User: The target is Imm1, an immunity protein from an unclassified Bradyrhizobium, though this sequence may cover just one domain. The binder is a nanobody.

Target sequence: MADLSISVHDAEPAARISTPTELERVIRLASEEARARKMLNIIILEAANGNHLSFVVGGDDTVLSFTYGHRNPPYYASRGAQASTHPIMTCYVGLVHHTEFAREYVISFERGLTAVQEFAESGALPQSMEWMET

Starting nanobody: QVQLQESGGGLVQPGGSLRLSCAASGSISSILFMGWYRQAPGKQREQVATISKSGSTNYADSVKGRFTISRDNAKNTVYLQMNSLKPEDTAVYYCNAMTYESFPPPTESWGQGTQVTVSS

Predicted complex (target, then binder):
């Protein structure tokens, strides 16, 4: 696994992660912290090639977004199930700043974690799930 | 939201140097990239340089080797060191942040711009 940068909070510098075990530990701790606050938090991962993956933690559901290191389109979001009675998923960036996601992007946390682990290995758009170009 | 405040523009002779600064405030944890864009009279705005939170950089071909983007994470500030300035670098320079506040696509925030003029 190549080195990976993970950003969890405004107040803390990004952590550098080099093993799958360390990655899962950091993600689960971040999810536990968000859950303890009864919030969903967006964390941002950056691969060595500059590609970014964002991941919502703190709940049983998540949303992922992928951006290439060149910063330009195309942009991708996780493809969720379309049958939902709640069109908006509310999250907090850095556990402080409100944001909202359409439920069409929402997938299970465990499917999202699998995709994050694939991203950590490849640095590329995960193939273990479906994406919507946005 | 992310707010951006630029400074450091001015008038300089060809071959001279300037350093632009851009301070970010607000939802700074959501920032994927910060960077500089420029717009000359009668031309489209173009990307000059970008930097990620981890320090990965990208430059337009026209400024490679002359301009350097850097970031002070403690101050949430990015800098553009512009050396060997040419008349064709004359433009309004805008700070930009690409953020993950709205979904999708990522949202962009812009500064008000600072004028750089390279003239004899």
């Amino acid at each position: 696994m190549a080195d990976l940068s993970i950003s969890v909070h405004d107040a803390e510098p990004a952590a550098r992660i080099s093993t799958p075990t360390e990655l899962e530990r950091v993600i689960r701790l971040a999810s536990e912290e968000a859950r303890a606050r009864k919030m969903l938090n967006i964390i941002i991962l950056e691969a060595a090639n500059g590609n970014h993956l964002s991941f919502v933690v703190g709940g049983d559901d998540t949303v992922l977004s992928f951006t290439y290191g060149h910063r330009n389109p195309p942009y991708y979001a996780s493809r969720g199930a379309q049958a939902s009675t709640h069109p908006i998923m509310t999250c907090y960036v850095g556990l402080v700043h409100h944001t909202e996601f359409a439920r069409e992007y929402v997938i299970s946390f465990e499917r999202g974690l699998t995709a994050v682990q694939e991203f950590a290995e490849s640095g590329a758009l995960p193939q273990s799930m479906e994406w919507m170009e946005t | 939201q992310v707010q951006l405040q630029e400074s450091g523009g001015g008038l300089v002779q060809p071959g001279g140097s300037l350093r632009l600064s851009c301070a970010a405030s607000g939802s700074i944890s959501s920032i994927l990239f910060m960077g500089w864009y420029r717009q000359a009279p009668g031309k489209q705005r173009e990307q000059v340089a970008t930097i990620s939170k981890s320090g990965s950089t990208n430059y337009a071909d026209s400024v490679k080797g002359r301009f350097t983007i850097s970031r002070d994470n403690a101050k949430n500030t990015v800098y553009l060191q512009m050396n060997s300035l040419k008349p064709e670098d004359t433009a309004v320079y805008y700070c930009n942040a690409m953020t993950y506040e709205s979904f999708p696509p990522p949202t962009e925030s812009w500064g008000q711009g600072t004028q750089v003029t390279v003239s004899s």

What is the site like?

Model: It is mostly a surface of strands and the adjoining loops, mixing nonpolar, polar and charged side chains. All structures and binding effects here are inferred by computation, not observed. Numbering runs sequentially along each chain, without an antibody scheme. Each step changes the nanobody and is compared with the parent sequence, the best design so far.

User: What does F33->L in CDR1 do?

Model: It is predicted to weaken binding. The phenylalanine rests against target H52, G69 and R71, while leucine keeps only R71. A broad, flat ring probably covers this patch better than a smaller branched chain. F33 stays.

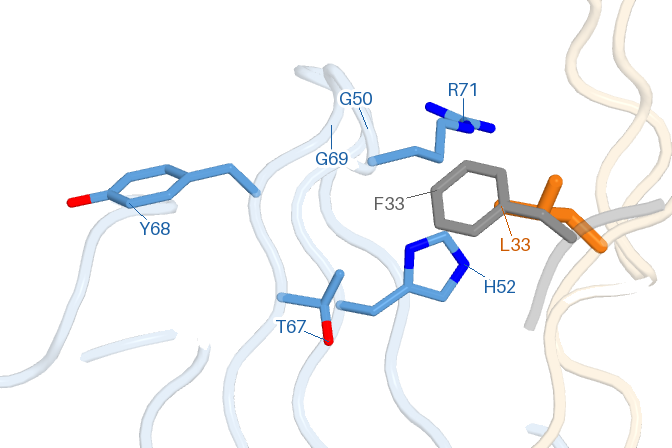
F33->L near target H52, G69 and R71, with the old side chain gray, the new one orange and target residues blue. In every panel, a dashed line is a polar contact in that particular model; the discussion ignores those that don't recur across predictions.

User: And F33->D + M98->D, in CDR1 and CDR3?

Model: That brings a large predicted loss and is dropped. Binder F33 and M98 both lie against target R71, and M98 also meets target Y75. With the aspartates there is no reliable model of the complex, so new contacts are unknown. Losing nonpolar cover may cost more than negative charge near an arginine repays, but the two changes cannot be separated.

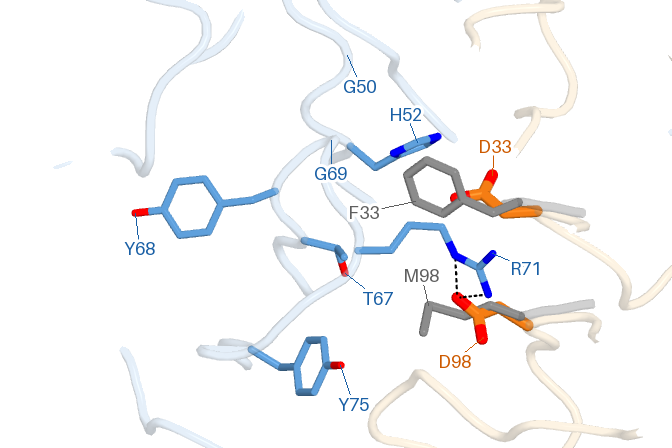
F33->D + M98->D with target H52, G69, R71 and Y75.

User: What about S27->A in CDR1?

Model: Predicted binding is essentially unchanged. Serine touches target H97, and alanine has no lasting contact, so that touch seems to matter little. The parent sequence stays.

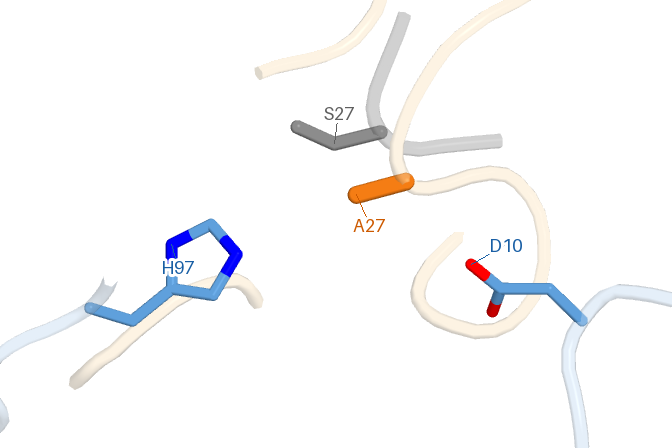
S27->A beside target D10 and H97.

User: How does M34->V + S102->E fare?

Model: The pair is predicted to bind more weakly and is not kept. CDR1 position 34 has no consistent target contact with either residue, and CDR3 position 102 only grazes target T99 before and after. The contacts do not explain the loss.

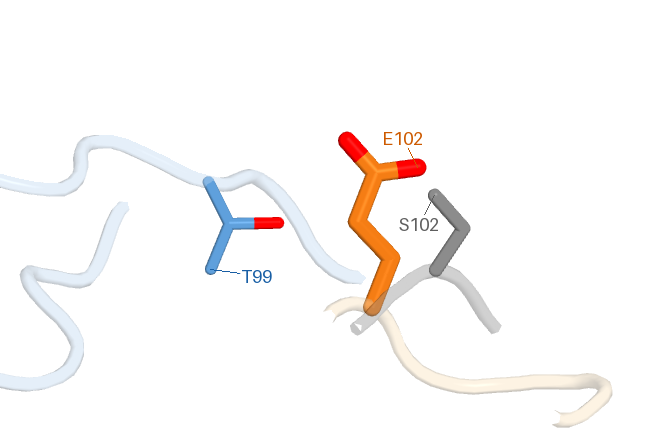
S102->E beside target T99.

User: What happens with K53->R + S54->K in CDR2?

Model: Together they are predicted to strengthen binding, and both enter the parent sequence. Binder K53 only brushes target S7 and E46, whereas arginine hydrogen-bonds to S7 and lies against target I44. Lysine at 54 gives up serine's side-chain hydrogen bond to E46 but keeps the backbone one. It also stretches along target S5 and E46 to hydrogen-bond with the backbone of target D3. Long, positive side chains plausibly suit this acidic area, though neither change can take sole credit.

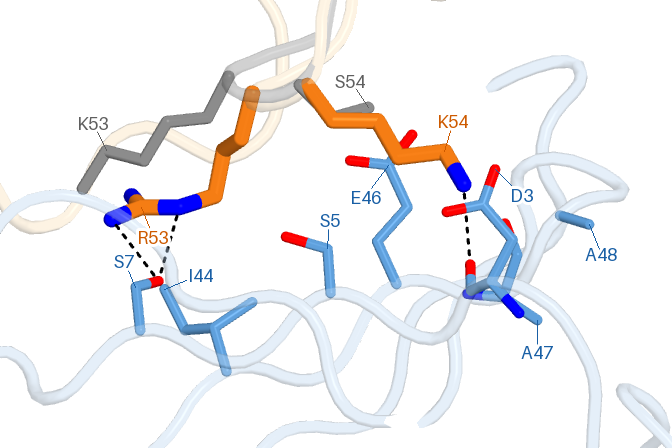
K53->R + S54->K with target D3, S5, S7, I44 and E46.

User: And R53->F at that same CDR2 position?

Model: It is predicted to weaken binding sharply. The ring touches target S7, A14, I44, E46 and H52, but arginine's hydrogen bond to S7 disappears, as does binder K54's to target D3. A rigid, uncharged ring may fit poorly beside the acidic E46, however much surface it meets. R53 stays.

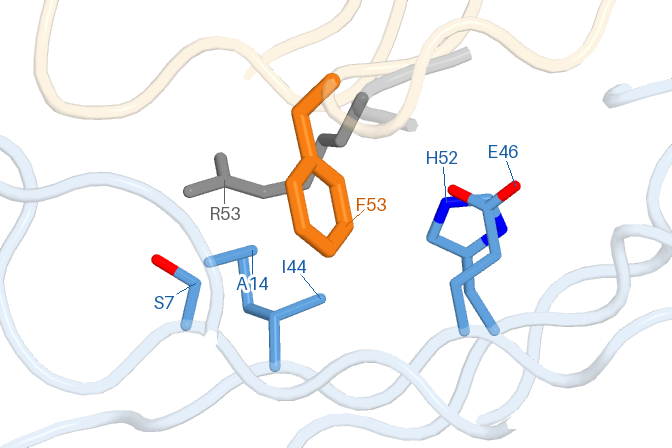
R53->F among target S7, A14, I44, E46 and H52.

User: What does P105->K in CDR3 do?

Model: It gives a predicted gain and is carried forward. Proline and lysine both rest on target T134, so the visible difference lies elsewhere: binder Y100 leaves target H9 and I42 to settle against target S54 and S65, hydrogen-bonding to the latter. Removing proline's backbone constraint may let the loop seat better.

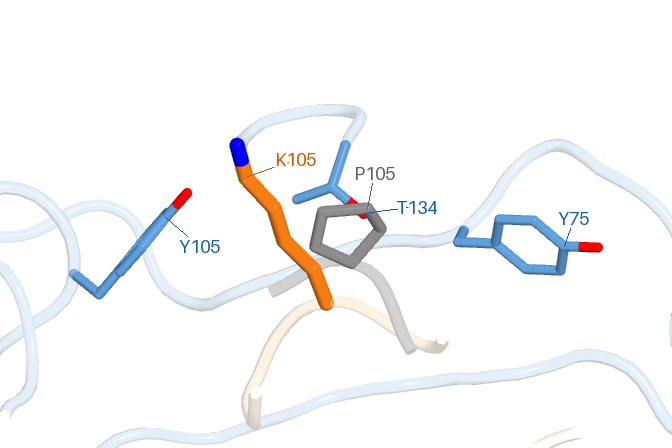
P105->K with target Y75, Y105 and T134.

User: What about R53->K + N96->D, in CDR2 and CDR3?

Model: Predicted binding stays about level, so the parent sequence is retained. Lysine loses arginine's contact with target I44 and only skims target E46. At 96, asparagine's hydrogen bond to target R71 becomes a salt bridge. The effects could cancel, or both could be minor.

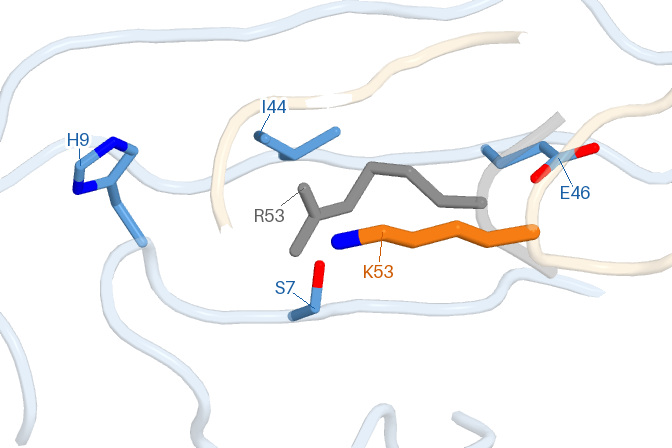
R53->K near target S7, H9, I44 and E46.

User: How does L32->S + F33->L in CDR1 turn out?

Model: It is predicted to bind far more weakly and is discarded. Binder L32 lies on target I44, which serine hardly reaches. Leucine at 33 only grazes target H52 and R71, where the ring sat firmly. The nanobody shifts, and its K54 loses its links to target D3. F33->L alone is already a predicted loss, in an earlier parent sequence, and shrinking its neighbor probably removes further support.

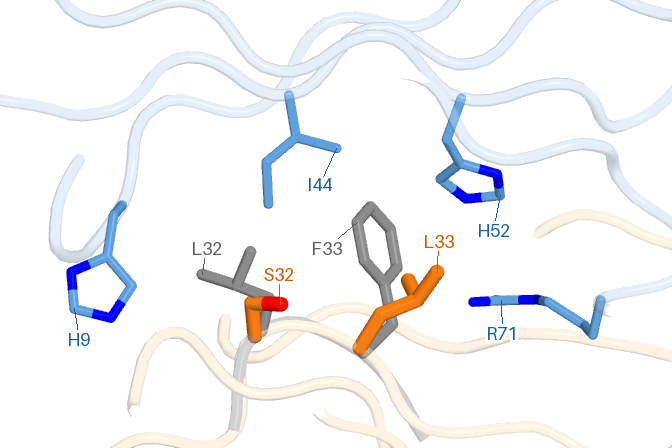
L32->S + F33->L with target H9, I44, H52 and R71, the old binder overlaid on the new pose.

User: And M98->L in CDR3?

Model: This one is predicted to bind more tightly, and it joins the parent sequence. Both side chains sit against target R71 and Y75, so the contact partners do not explain the gain. Leucine is similarly nonpolar but less flexible, and may fill the space at a smaller cost in lost motion.

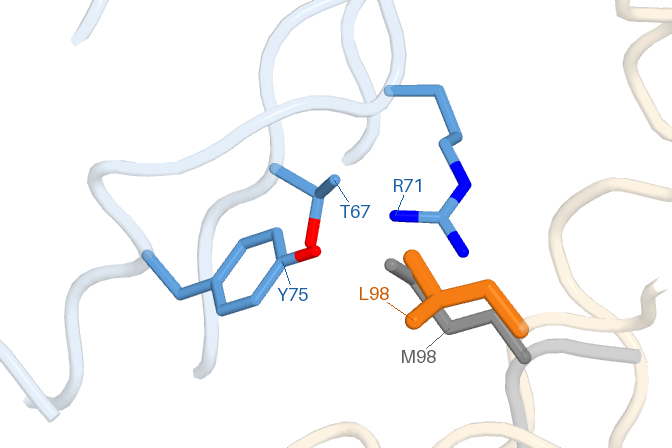
M98->L beside target T67, R71 and Y75.

User: What does F103->V in CDR3 do?

Model: The result is a predicted loss, so F103 stays. Its ring nestles among target I42, S54, V56, V63, S65 and F101, while valine reaches only V63 and F101. Valine is nonpolar too, but apparently too small for this largely hydrophobic patch.

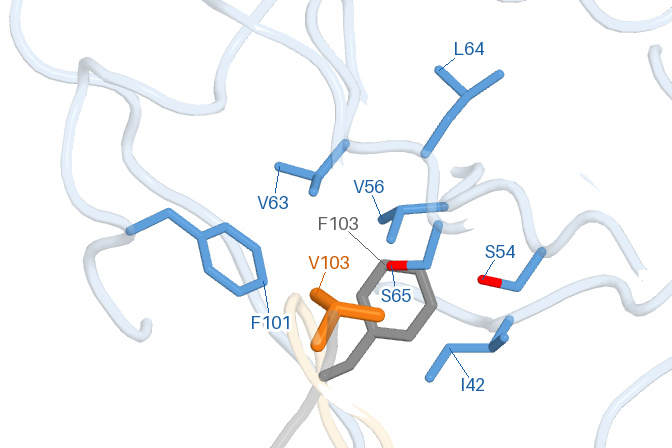
F103->V among target I42, S54, V56, V63, S65 and F101.

User: And F103->Y?

Model: It makes no real difference to predicted binding and is not adopted. Tyrosine keeps the ring's contacts and adds hydrogen bonds to the backbone of target S54, F55 and V63. Those bonds may merely repay the cost of taking a hydroxyl out of water.

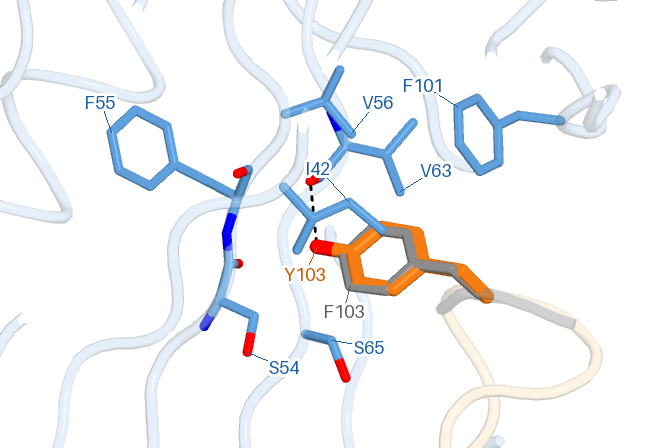
F103->Y with target I42, S54, F55, V56, V63, S65 and F101.

User: What about S56->L + T99->H, in CDR2 and CDR3?

Model: The pair is predicted to strengthen binding and becomes part of the parent sequence. Serine at 56 brushes target E46 and G50, and leucine extends that light touch to target A48 and N49. Neither residue at binder position 99 holds a target contact. Binder L32 and R53 now meet target H52, which hints at an indirect adjustment, but the cause is unclear.

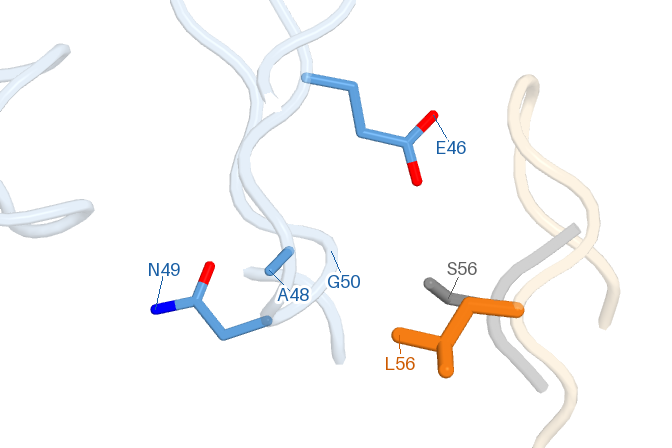
S56->L near target E46, A48, N49 and G50.

User: How does S52->Y in CDR2 fare?

Model: It causes a large predicted loss and is left out. Serine hydrogen-bonds to target E46. Tyrosine gives up that bond, lying against target E46, G50 and G69 and bonding to G69's backbone. Meanwhile, binder Y37 loses its hydrogen bond to target R71, and binder K54 its salt bridge to target D3. The ring probably crowds a spot suited to a small polar residue.

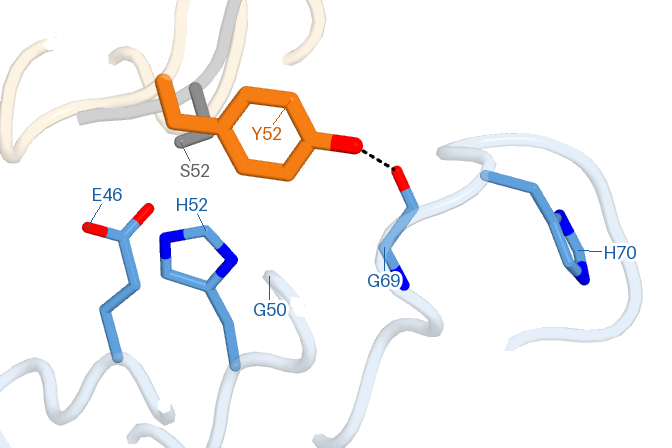
S52->Y among target E46, G50, H52, G69 and H70.

User: And S52->Y + F103->M?

Model: This design is also predicted to bind much more weakly, and the parent sequence stands. Tyrosine again trades the bond to target E46 for one to target G69, and binder Y37 again lets go of target R71. Methionine at 103 keeps phenylalanine's partners and adds target L64. Since S52->Y alone gives a large predicted loss, this says little about methionine.

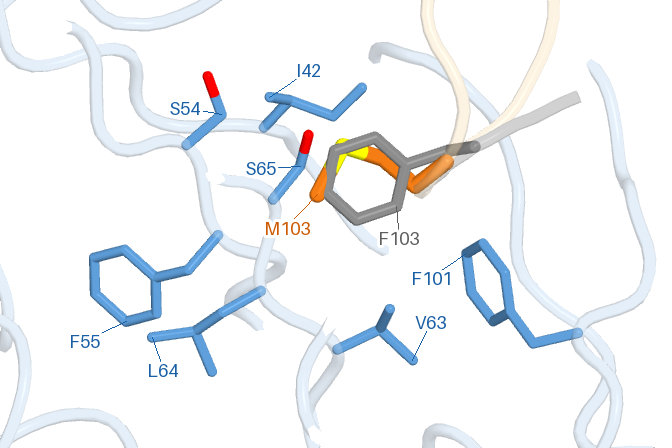
F103->M with target I42, S54, V63, L64, S65 and F101.

User: What happens with P106->Y + E108->N in CDR3?

Model: They are predicted to weaken binding greatly, and neither is kept. Proline rests on target Y75, while tyrosine spreads across target S65, F66, T67 and Y75, hydrogen-bonding to S65. Asparagine at 108 replaces glutamate's salt bridge to target R71 with a hydrogen bond to Y75. The nanobody moves, and its L32 comes off target I44. Added bulk, lost charge or both could be responsible.

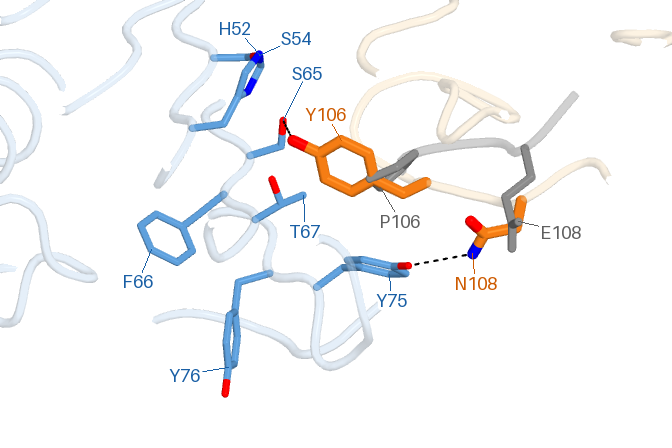
P106->Y + E108->N with target S65, F66, T67 and Y75.

User: What about E108->Y alone?

Model: That too is a large predicted loss, so E108 stays. Tyrosine lies against target T67, R71 and Y75 and hydrogen-bonds to T67, but cannot form the salt bridge to R71. The pose changes, and binder F33 loses target G69 and R71. Both replacements at 108 remove the negative charge and come with a displaced nanobody, suggesting that the salt bridge helps hold it in place.

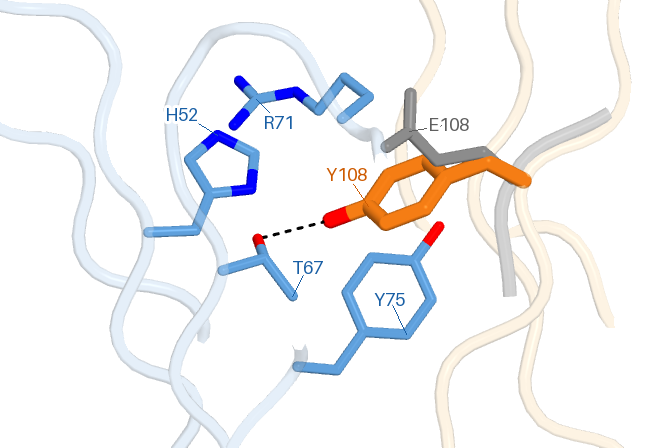
E108->Y with target H52, T67, R71 and Y75, the old binder overlaid on the new pose.

User: Which design is best overall?

Model: The one carrying K53->R + S54->K + S56->L + M98->L + T99->H + P105->K. It is predicted to bind far more tightly than the starting nanobody, and its interface is modelled with confidence.

Final sequence: QVQLQESGGGLVQPGGSLRLSCAASGSISSILFMGWYRQAPGKQREQVATISRKGLTNYADSVKGRFTISRDNAKNTVYLQMNSLKPEDTAVYYCNALHYESFPKPTESWGQGTQVTVSS

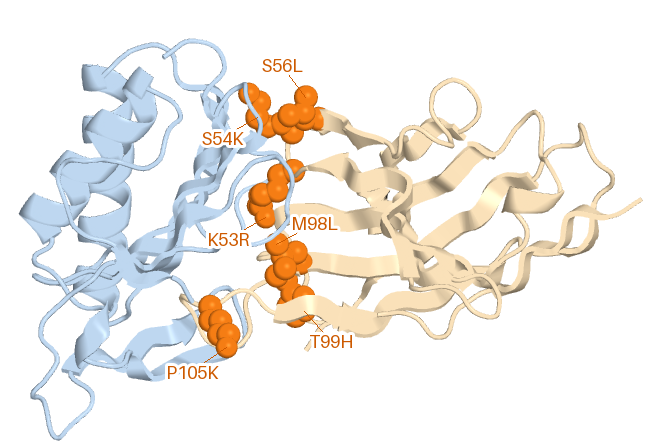
The whole final complex, with the target pale blue, the binder pale orange and side chains that differ from the start as orange spheres.

User: So what does this target want from a binder?

Model: Around target R71, the predictions favor nonpolar cover together with polar partners. The binder supplies an aromatic ring at 33, leucine at 98, a negative charge at 108 and hydrogen bonds from Y37 and N96.

Near target D3, S7 and E46, they favor a small polar residue at binder position 52, followed by long, positive side chains at 53 and 54. Beside these, binder L32 covers target I44.

On the patch around target V63 and F101, they favor a large side chain at binder position 103, with phenylalanine and tyrosine about equal. Nearby, binder Y100 bonds to target S54 and S65, and lysine is preferred to proline at binder position 105. Binder L56 and H99 are favored as a pair, for uncertain reasons.

The predictions argue against shrinking the binder's rings at 33 or 103, putting aspartates at both 33 and 98, placing rings at 52 or 53, and removing the charge at 108. A side chain that touches more of the target can still be a predicted loss, especially when established hydrogen bonds and salt bridges disappear.